Student: The target is the protein TusC, with this sequence: MKRIAFVFSTVPHGTAAGREGLDALLATSALTDELAVFFIADGVFQLLPGQKPDAVLARDYIATFKLLDLYDIEQCWVCAASLRERGLDPQTPFVVEATPLEADALRRELANYDVILRF

The starting binder is a nanobody, numbered sequentially rather than by an antibody scheme: QVQLQESGGGLVQAGGSLRLSCAASERITDFAAMGWFRQGPGKEREFAAAIRGLGTRTYYADSVKGRFTISRDNDKNTVYLQMNSLKPDDTAVYYCAAQEYYYWGNDFPPSYFDYWGQGTQVTVSS

This is the structural model for those sequences.
Amino acid sequence: MKRIAFVFSTVPHGTAAGREGLDALLATSALTDELAVFFIADGVFQLLPGQKPDAVLARDYIATFKLLDLYDIEQCWVCAASLRERGLDPQTPFVVEATPLEADALRRELANYDVILRF
Amino acid sequence: QVQLQESGGGLVQAGGSLRLSCAASERITDFAAMGWFRQGPGKEREFAAAIRGLGTRTYYADSVKGRFTISRDNDKNTVYLQMNSLKPDDTAVYYCAAQEYYYWGNDFPPSYFDYWGQGTQVTVSS
């Protein structure tokens, strides 16, 4: 079974990429537990509460990330450098539990995966 | 409106045990975490224990690790704190608290908790 990394790297609004990534992640989690989620670059904004996707596109997009706990997706990582560059500090609340990793640890963790899907 | 109600406090001799309960008015699975804080005489409120998400991860202050166990019953919307091997230094008002969102540090400062109970007194005599 291939190990799959889901990498969210774009902002939560203005594109369908985050929704497509979340849909693929949830569908895949029903078939395997050998997966992980990574938030890097502008994708770190997807972790913030109160993000509302365009009302035309989706109402519950950000709330849907909370489903990761329900599907037992525990390998959830966030780039610490990306957080600092965007002024997000440990007082910043997240909608899901994500473990910050520095750049070298992040690259090592990604190297454990056979397939990398970017959103 | 979220309400948290503690019970189970009281007077106990050193070496004894108590079990605290915290009943929530909302589903406890909707919170990122629930936990217990305590405030002893002349001391600041300090973290004791927390349980995150659907109950897979627990956290303890060093001063209670190995003696206290946090747990929950999702069907009863209740979080428990089993306190064993109690010491006089454990004398405090114990508060139940809940977080709406996750914080990415490993600290549980009181400012990260959005909802609080009124507290229950635990007194451990020599």
């Amino acid at each position: 079974m291939k190990r799959i990394a889901f990498v969210f790297s774009t902002v939560p609004h203005g594109t369908a990429a985050g929704r497509e990534g979340l849909d693929a992640l949830l569908a895949t989690s029903a078939l395997t537990d050998e997966l992980a989620v990574f938030f890097i670059a502008d994708g770190v904004f997807q972790l913030l509460p109160g993000q509302k996707p365009d009302a035309v596109l989706a109402r519950d997009y950000i709330a849907t990330f909370k489903l990761l706990d329900l599907y037992d997706i525990e390998q959830c990582w966030v780039c610490a450098a990306s957080l600092r560059e965007r002024g997000l500090d440990p007082q910043t609340p997240f909608v899901v539990e994500a473990t910050p990793l520095e750049a070298d640890a992040l690259r090592r963790e990604l190297a454990n995966y056979d397939v990398i899907l970017r959103f | 409106q979220v309400q948290l109600q503690e019970s189970g406090g009281g007077l106990v001799q050193a070496g004894g045990s108590l079990r605290l309960s915290c009943a929530a008015s909302e589903r406890i699975t909707d919170f990122a975490a629930m936990g217990w804080f305590r405030q002893g005489p002349g001391k600041e409120r300090e973290f004791a224990a927390a349980i995150r998400g659907l109950g897979t991860r627990t956290y303890y202050a060093d001063s209670v690790k190995g003696r206290f166990t946090i747990s929950r019953d999702n069907d009863k919307n209740t979080v428990y704190l089993q306190m064993n091997s109690l010491k006089p230094d454990d004398t405090a008002v114990y508060y139940c608290a809940a977080q709406e969102y996750y914080y990415w540090g490993n600290d549980f400062p009181p400012s990260y908790f959005d909802y609080w109970g009124q507290g229950t007194q635990v007194t451990v005599s020599s």

Where does it sit?

Tutor: On a patch of TusC made largely of loops, spanning Asp89 to Glu97, beside a helix bearing Lys66, Asp69 and Leu70. All structures and outcomes here are computed predictions, not measurements. The start is our first working design.

Student: True or false: with Y101G/Y103L, the nanobody binds less well than the working design.

Tutor: True, far less well by prediction. In the binder's CDR3, Tyr101 lies against target Pro49, Pro93 and Val95, and Tyr103 against Gln91, Thr92 and Pro93. The variant has no reliable placement, perhaps because both rings are gone.

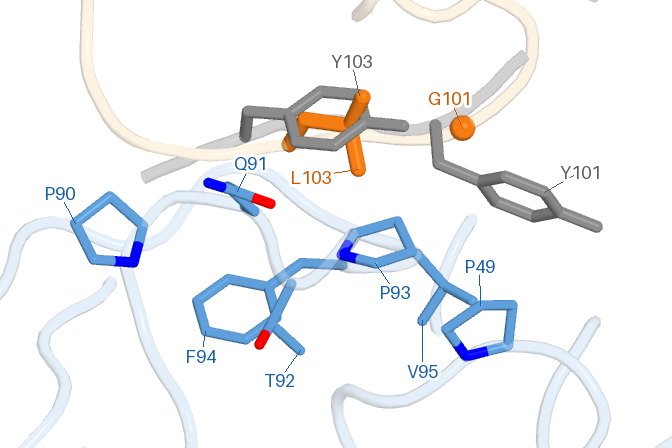
Y101G/Y103L laid onto the earlier pose near target Pro49, Pro93 and Val95, with old side chains gray, new ones orange and target residues blue. These views use one predicted model apiece and draw its polar contacts as dashes; only those that persist from model to model count as bonds in the text.

Student: How does Y112R compare?

Tutor: It is predicted to bind more weakly. The binder's Tyr112, in CDR3, rests on target Gln91. A flexible, charged arginine may replace that flat surface poorly, but its pose is uncertain.

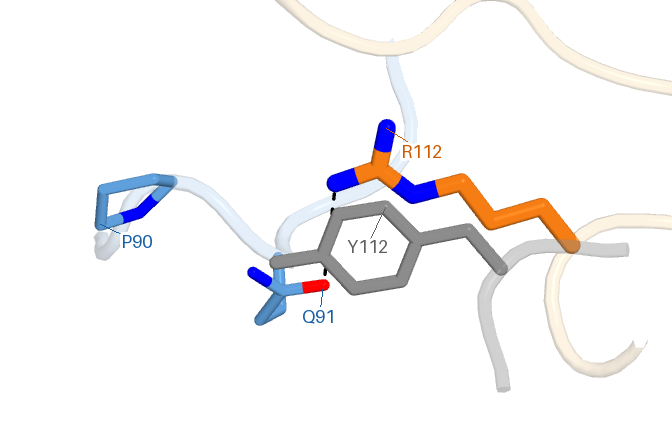
Y112R beside target Pro90 and Gln91.

Student: Would Y102L/Y112F be worth keeping?

Tutor: No, predicted binding declines. The binder's Tyr102 hydrogen-bonds to target Asp69, pairs backbones with Phe94 and lies along Phe94 to Glu97. Leucine cannot make the side-chain bond, but position 112 also loses a hydroxyl, and no dependable pose emerges to separate the effects.

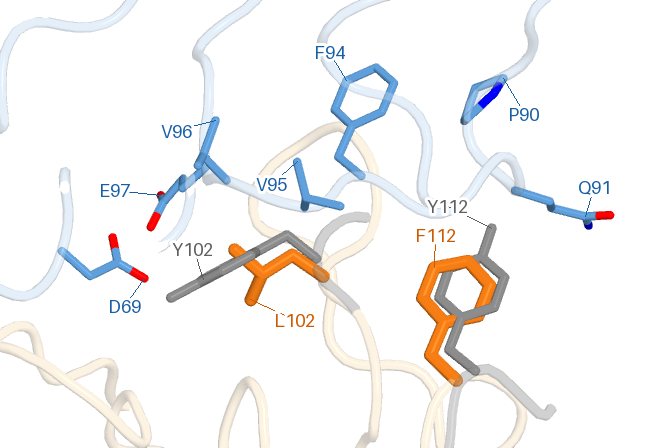
Y102L/Y112F near target Asp69, Gln91 and Phe94 to Glu97.

Student: Does Y101V weaken or strengthen the association?

Tutor: It weakens it in the model, leaving the placement unclear. Valine is hydrophobic but probably too short to span target Pro49, Pro93 and Val95 as tyrosine does.

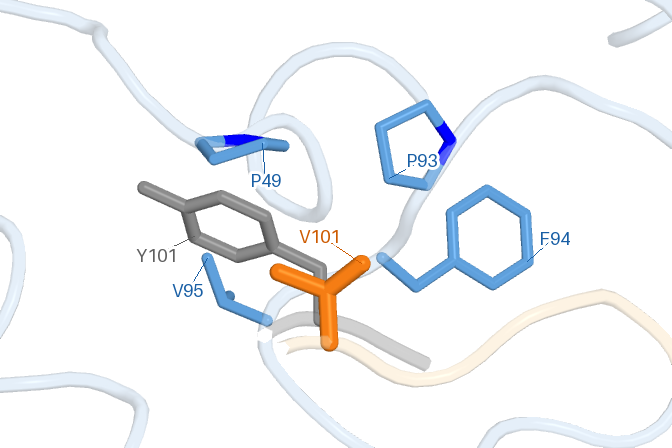
Y101V near target Pro49, Pro93 and Val95.

Student: Does W104Q/D107R make the binder stick better?

Tutor: Yes, predicted binding improves, so this becomes the working design. In CDR3, Gln104 keeps tryptophan's packing against target Pro90, Phe94 and Pro100, though not Leu83 or Asp89. Arg107 has no steady contact, but swapping negative charge for positive may suit this acidic site. Elsewhere, binder Arg52 gains a salt bridge to target Asp69, and binder Phe31 a backbone hydrogen bond to Lys66. Neither replacement can be credited alone.

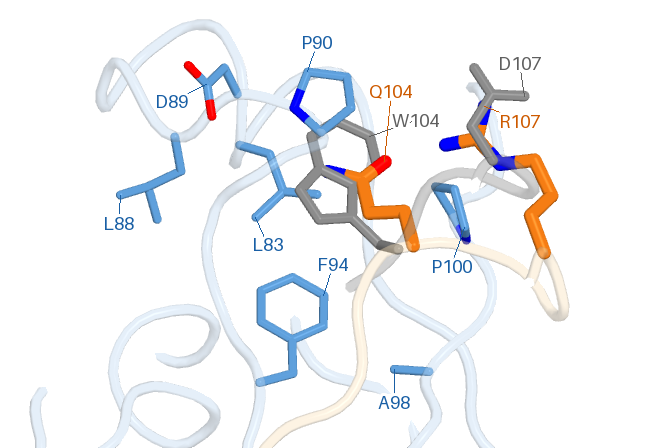
W104Q/D107R near target Leu83, Pro90, Phe94 and Pro100.

Student: Is Y101P/G105K affinity-enhancing, affinity-reducing or neutral?

Tutor: Strongly affinity-reducing, by prediction, with no trustworthy pose. Proline removes the binder's Tyr101 ring and constrains CDR3. Lysine adds bulk where Gly105 only grazes target Glu97, Ala98 and Pro100. Either could contribute.

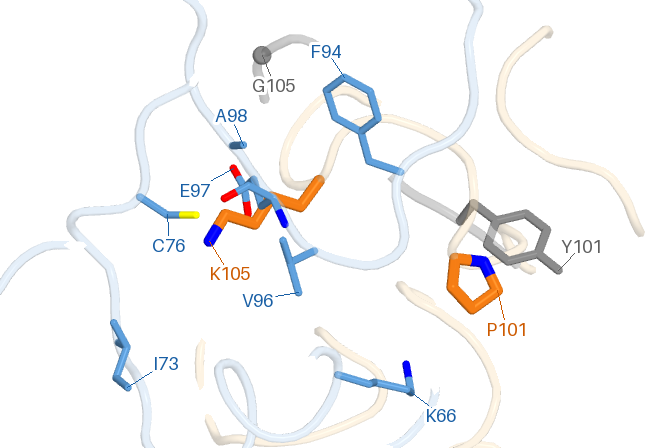
Y101P/G105K laid onto the earlier pose near target Phe94, Val96, Glu97 and Ala98.

Student: True or false: L54F/Y102W binds less well than the working design.

Tutor: False; predicted binding is about the same, and the working design stays. In CDR2, Phe54 keeps leucine's contacts with target Lys66 and Leu70, trading Asp69 for Leu67. Binder Trp102 retains the bonds to target Asp69 and the Phe94 backbone, suggesting that another aromatic hydrogen-bond donor can serve there.

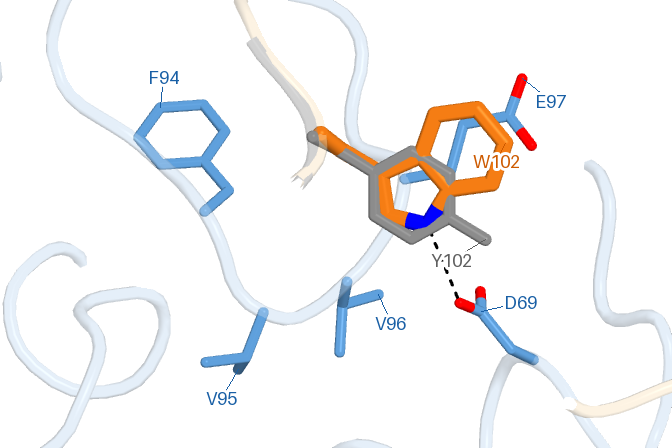
Y102W near target Asp69 and Phe94 to Glu97.

Student: How does L54I compare?

Tutor: It is expected to bind much more weakly. The binder's Leu54 nestles against target Lys66, Asp69 and Leu70, whereas isoleucine reaches only Asp69. Backbone hydrogen bonds from binder Phe31 to target Lys66 and binder Thr56 to target Asp72 also vanish. Branching nearer the backbone probably fits this helix poorly.

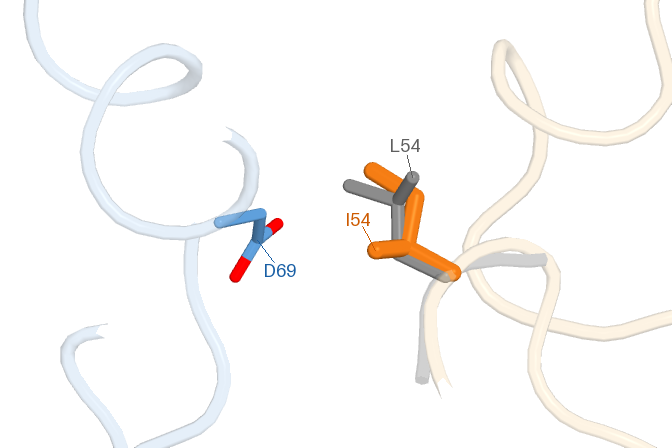
L54I beside target Asp69, with the old binder laid onto the new pose.

Student: Would I28T/T29L be worth adopting?

Tutor: No, computed binding drops. In CDR1, position 28 has no stable target contact either way, while Leu29 meets target Leu70 where threonine only brushed Lys66. However, binder Arg52 loses its salt bridge to target Asp69, and binder Phe31 its bond to Lys66, which may outweigh the new packing.

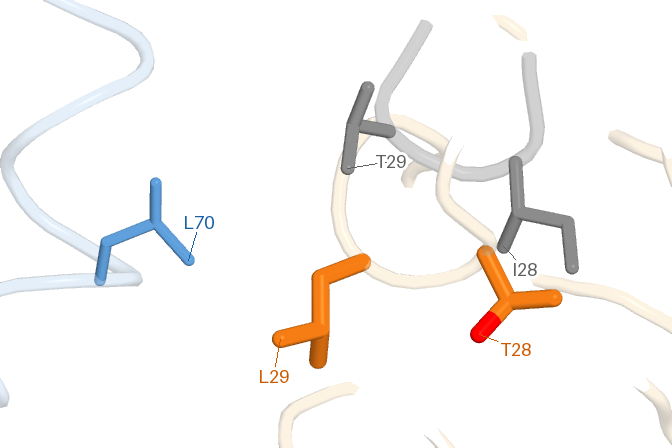
I28T/T29L near target Leu70.

Student: Does Y101S/G105L weaken or strengthen the association?

Tutor: It is predicted to weaken it greatly, and the pose is unresolved. Serine is too small to cover target Pro49, Pro93, Phe94 and Val95 like the binder's Tyr101, and leucine may also crowd the loop at 105.

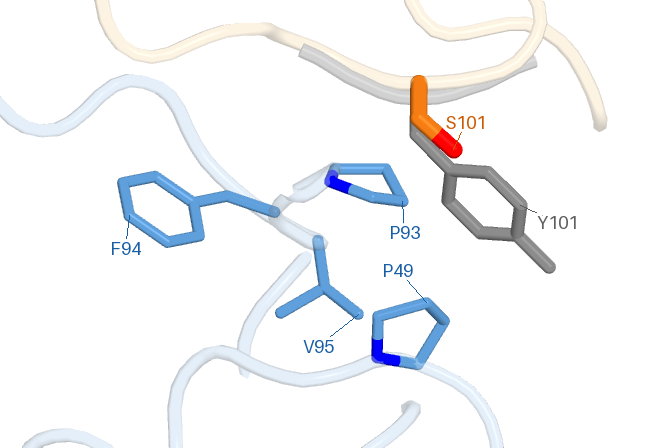
Y101S near target Pro49, Pro93, Phe94 and Val95.

Student: Does T29L/Q99L help it stick?

Tutor: Yes, modelled binding improves, and both enter the working design. The contacts don't explain it: binder Leu29 merely skims target Lys66, as threonine did, and position 99 in CDR3 has no lasting contact before or after. T29L fares differently alongside I28T, so its partner seems to matter.

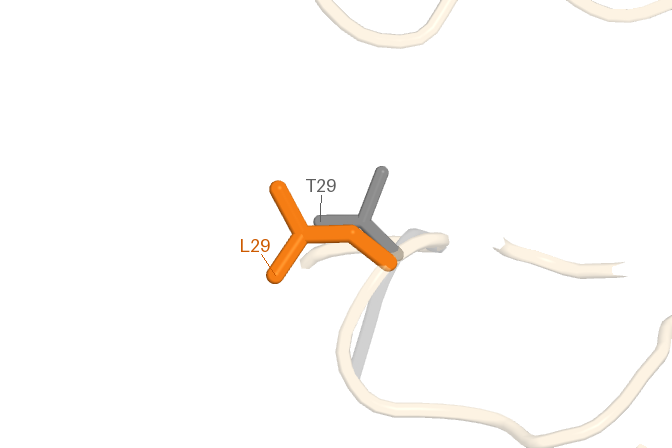
T29L, with no target residue close enough to draw.

Student: How would you classify L54S?

Tutor: As sharply affinity-reducing in the prediction. Binder Ser54 still touches target Asp69 and Leu70 but loses Lys66, and the backbone bonds of binder Phe31 and Thr56 go, although binder Asp30 gains one to Lys66. Serine probably offers the helix too little nonpolar surface.

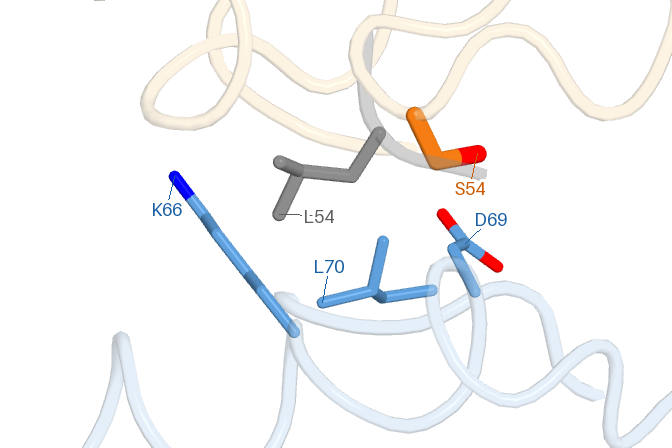
L54S beside target Lys66, Asp69 and Leu70.

Student: True or false: Y102F/G105F binds less well than the working design.

Tutor: True, according to the model. Binder Phe102 keeps the backbone pairing with target Phe94 but, lacking a hydroxyl, loses the bond to Asp69, as well as packing on Asp69 and Val95. Binder Phe105 settles against target Pro100. The missing bond is a plausible cause, though not an isolated one.

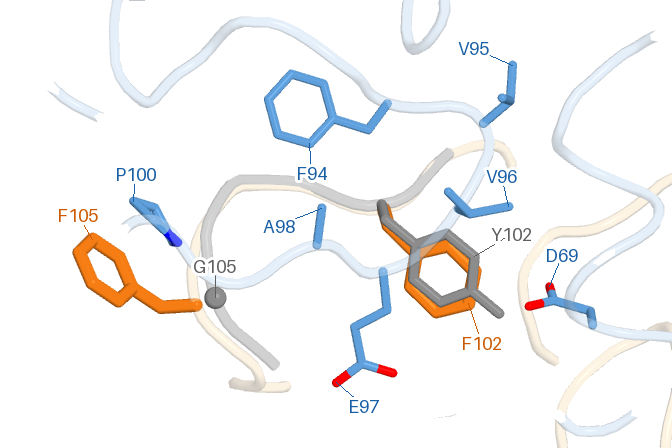
Y102F/G105F near target Asp69, Phe94 to Glu97, and Pro100.

Student: How does R57F/Y101F compare?

Tutor: Its predicted binding is far weaker, and the pose shifts. In CDR2, Arg57 lies against target Glu74, whereas uncharged phenylalanine finds no steady partner. Binder Phe101 keeps target Pro49 but exchanges Pro93 and Phe94 for Val95, and binder Tyr59 loses its hydrogen bond to target Glu97. Either replacement could drive the shift.

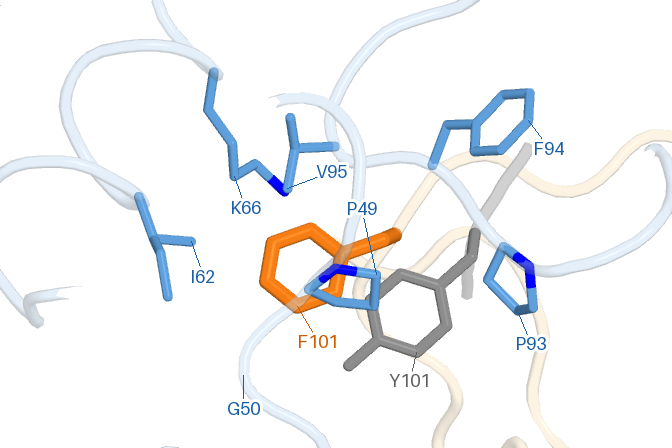
Y101F near target Pro49, Pro93, Phe94 and Val95.

Student: Would P109D be worth keeping?

Tutor: Yes, predicted binding improves, and it joins the working design. Neither residue at this CDR3 position holds a target contact, so the effect looks indirect, perhaps through a freer loop. Binder Arg52 gains a salt bridge to target Glu74, and binder Arg57 packs against Asp72 and bonds to its backbone, while the binder's Phe31 and Tyr59 lose their bonds to Lys66 and Glu97.

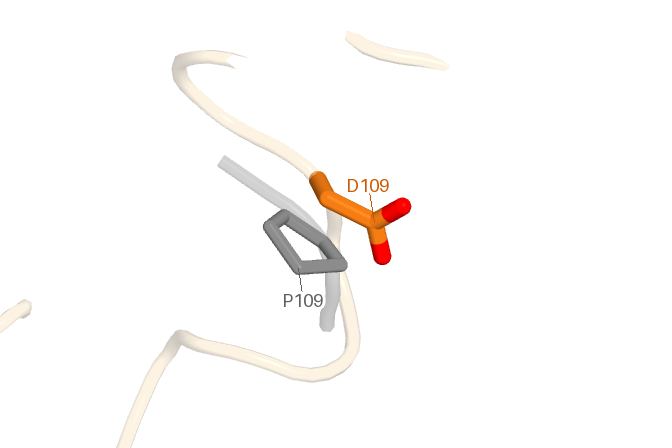
P109D, with no target residue close enough to draw.

Student: Which design is best overall?

Tutor: The one carrying T29L/Q99L/W104Q/D107R/P109D, predicted to bind far better than the start, with a confidently modelled interface: QVQLQESGGGLVQAGGSLRLSCAASERILDFAAMGWFRQGPGKEREFAAAIRGLGTRTYYADSVKGRFTISRDNDKNTVYLQMNSLKPDDTAVYYCAALEYYYQGNRFDPSYFDYWGQGTQVTVSS

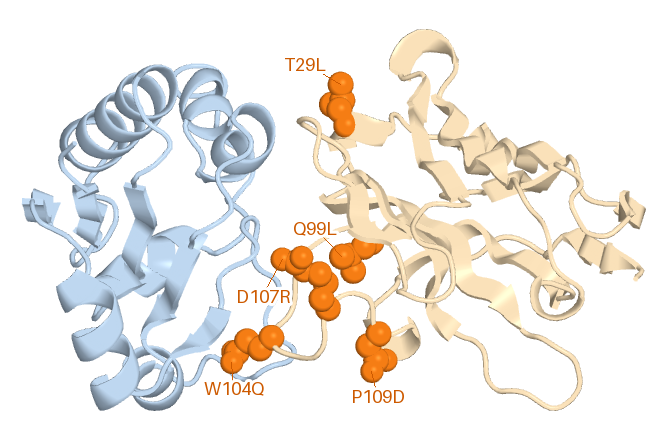
The final complex, target pale blue and binder pale orange, with side chains that differ from the start as orange spheres.

Student: What does this target want from a binder?

Tutor: The predictions favor rings against its proline-rich loop. Keep binder Tyr101 over target Pro49 and Pro93 to Val95, and Tyr103 along Gln91 to Pro93. Binder position 102 seems to want an aromatic donor, tyrosine or perhaps tryptophan, reaching target Asp69, while glutamine suffices at 104.

They also favor positive and polar groups facing the target's acids. In the final model, binder Arg52 bridges Asp69, Glu74 and Glu97, Arg57 bridges Glu74, and Arg107 now bridges Glu97. Binder Thr56 and Tyr59 hydrogen-bond to Asp72 and Glu74, respectively. Against the helix, binder position 54 suits leucine, or possibly phenylalanine.

They disfavor isoleucine or serine at binder position 54, small residues at 101 and arginine at 112. Enlarging Gly105 or removing Arg57 also looks risky, though those replacements appear only in pairs.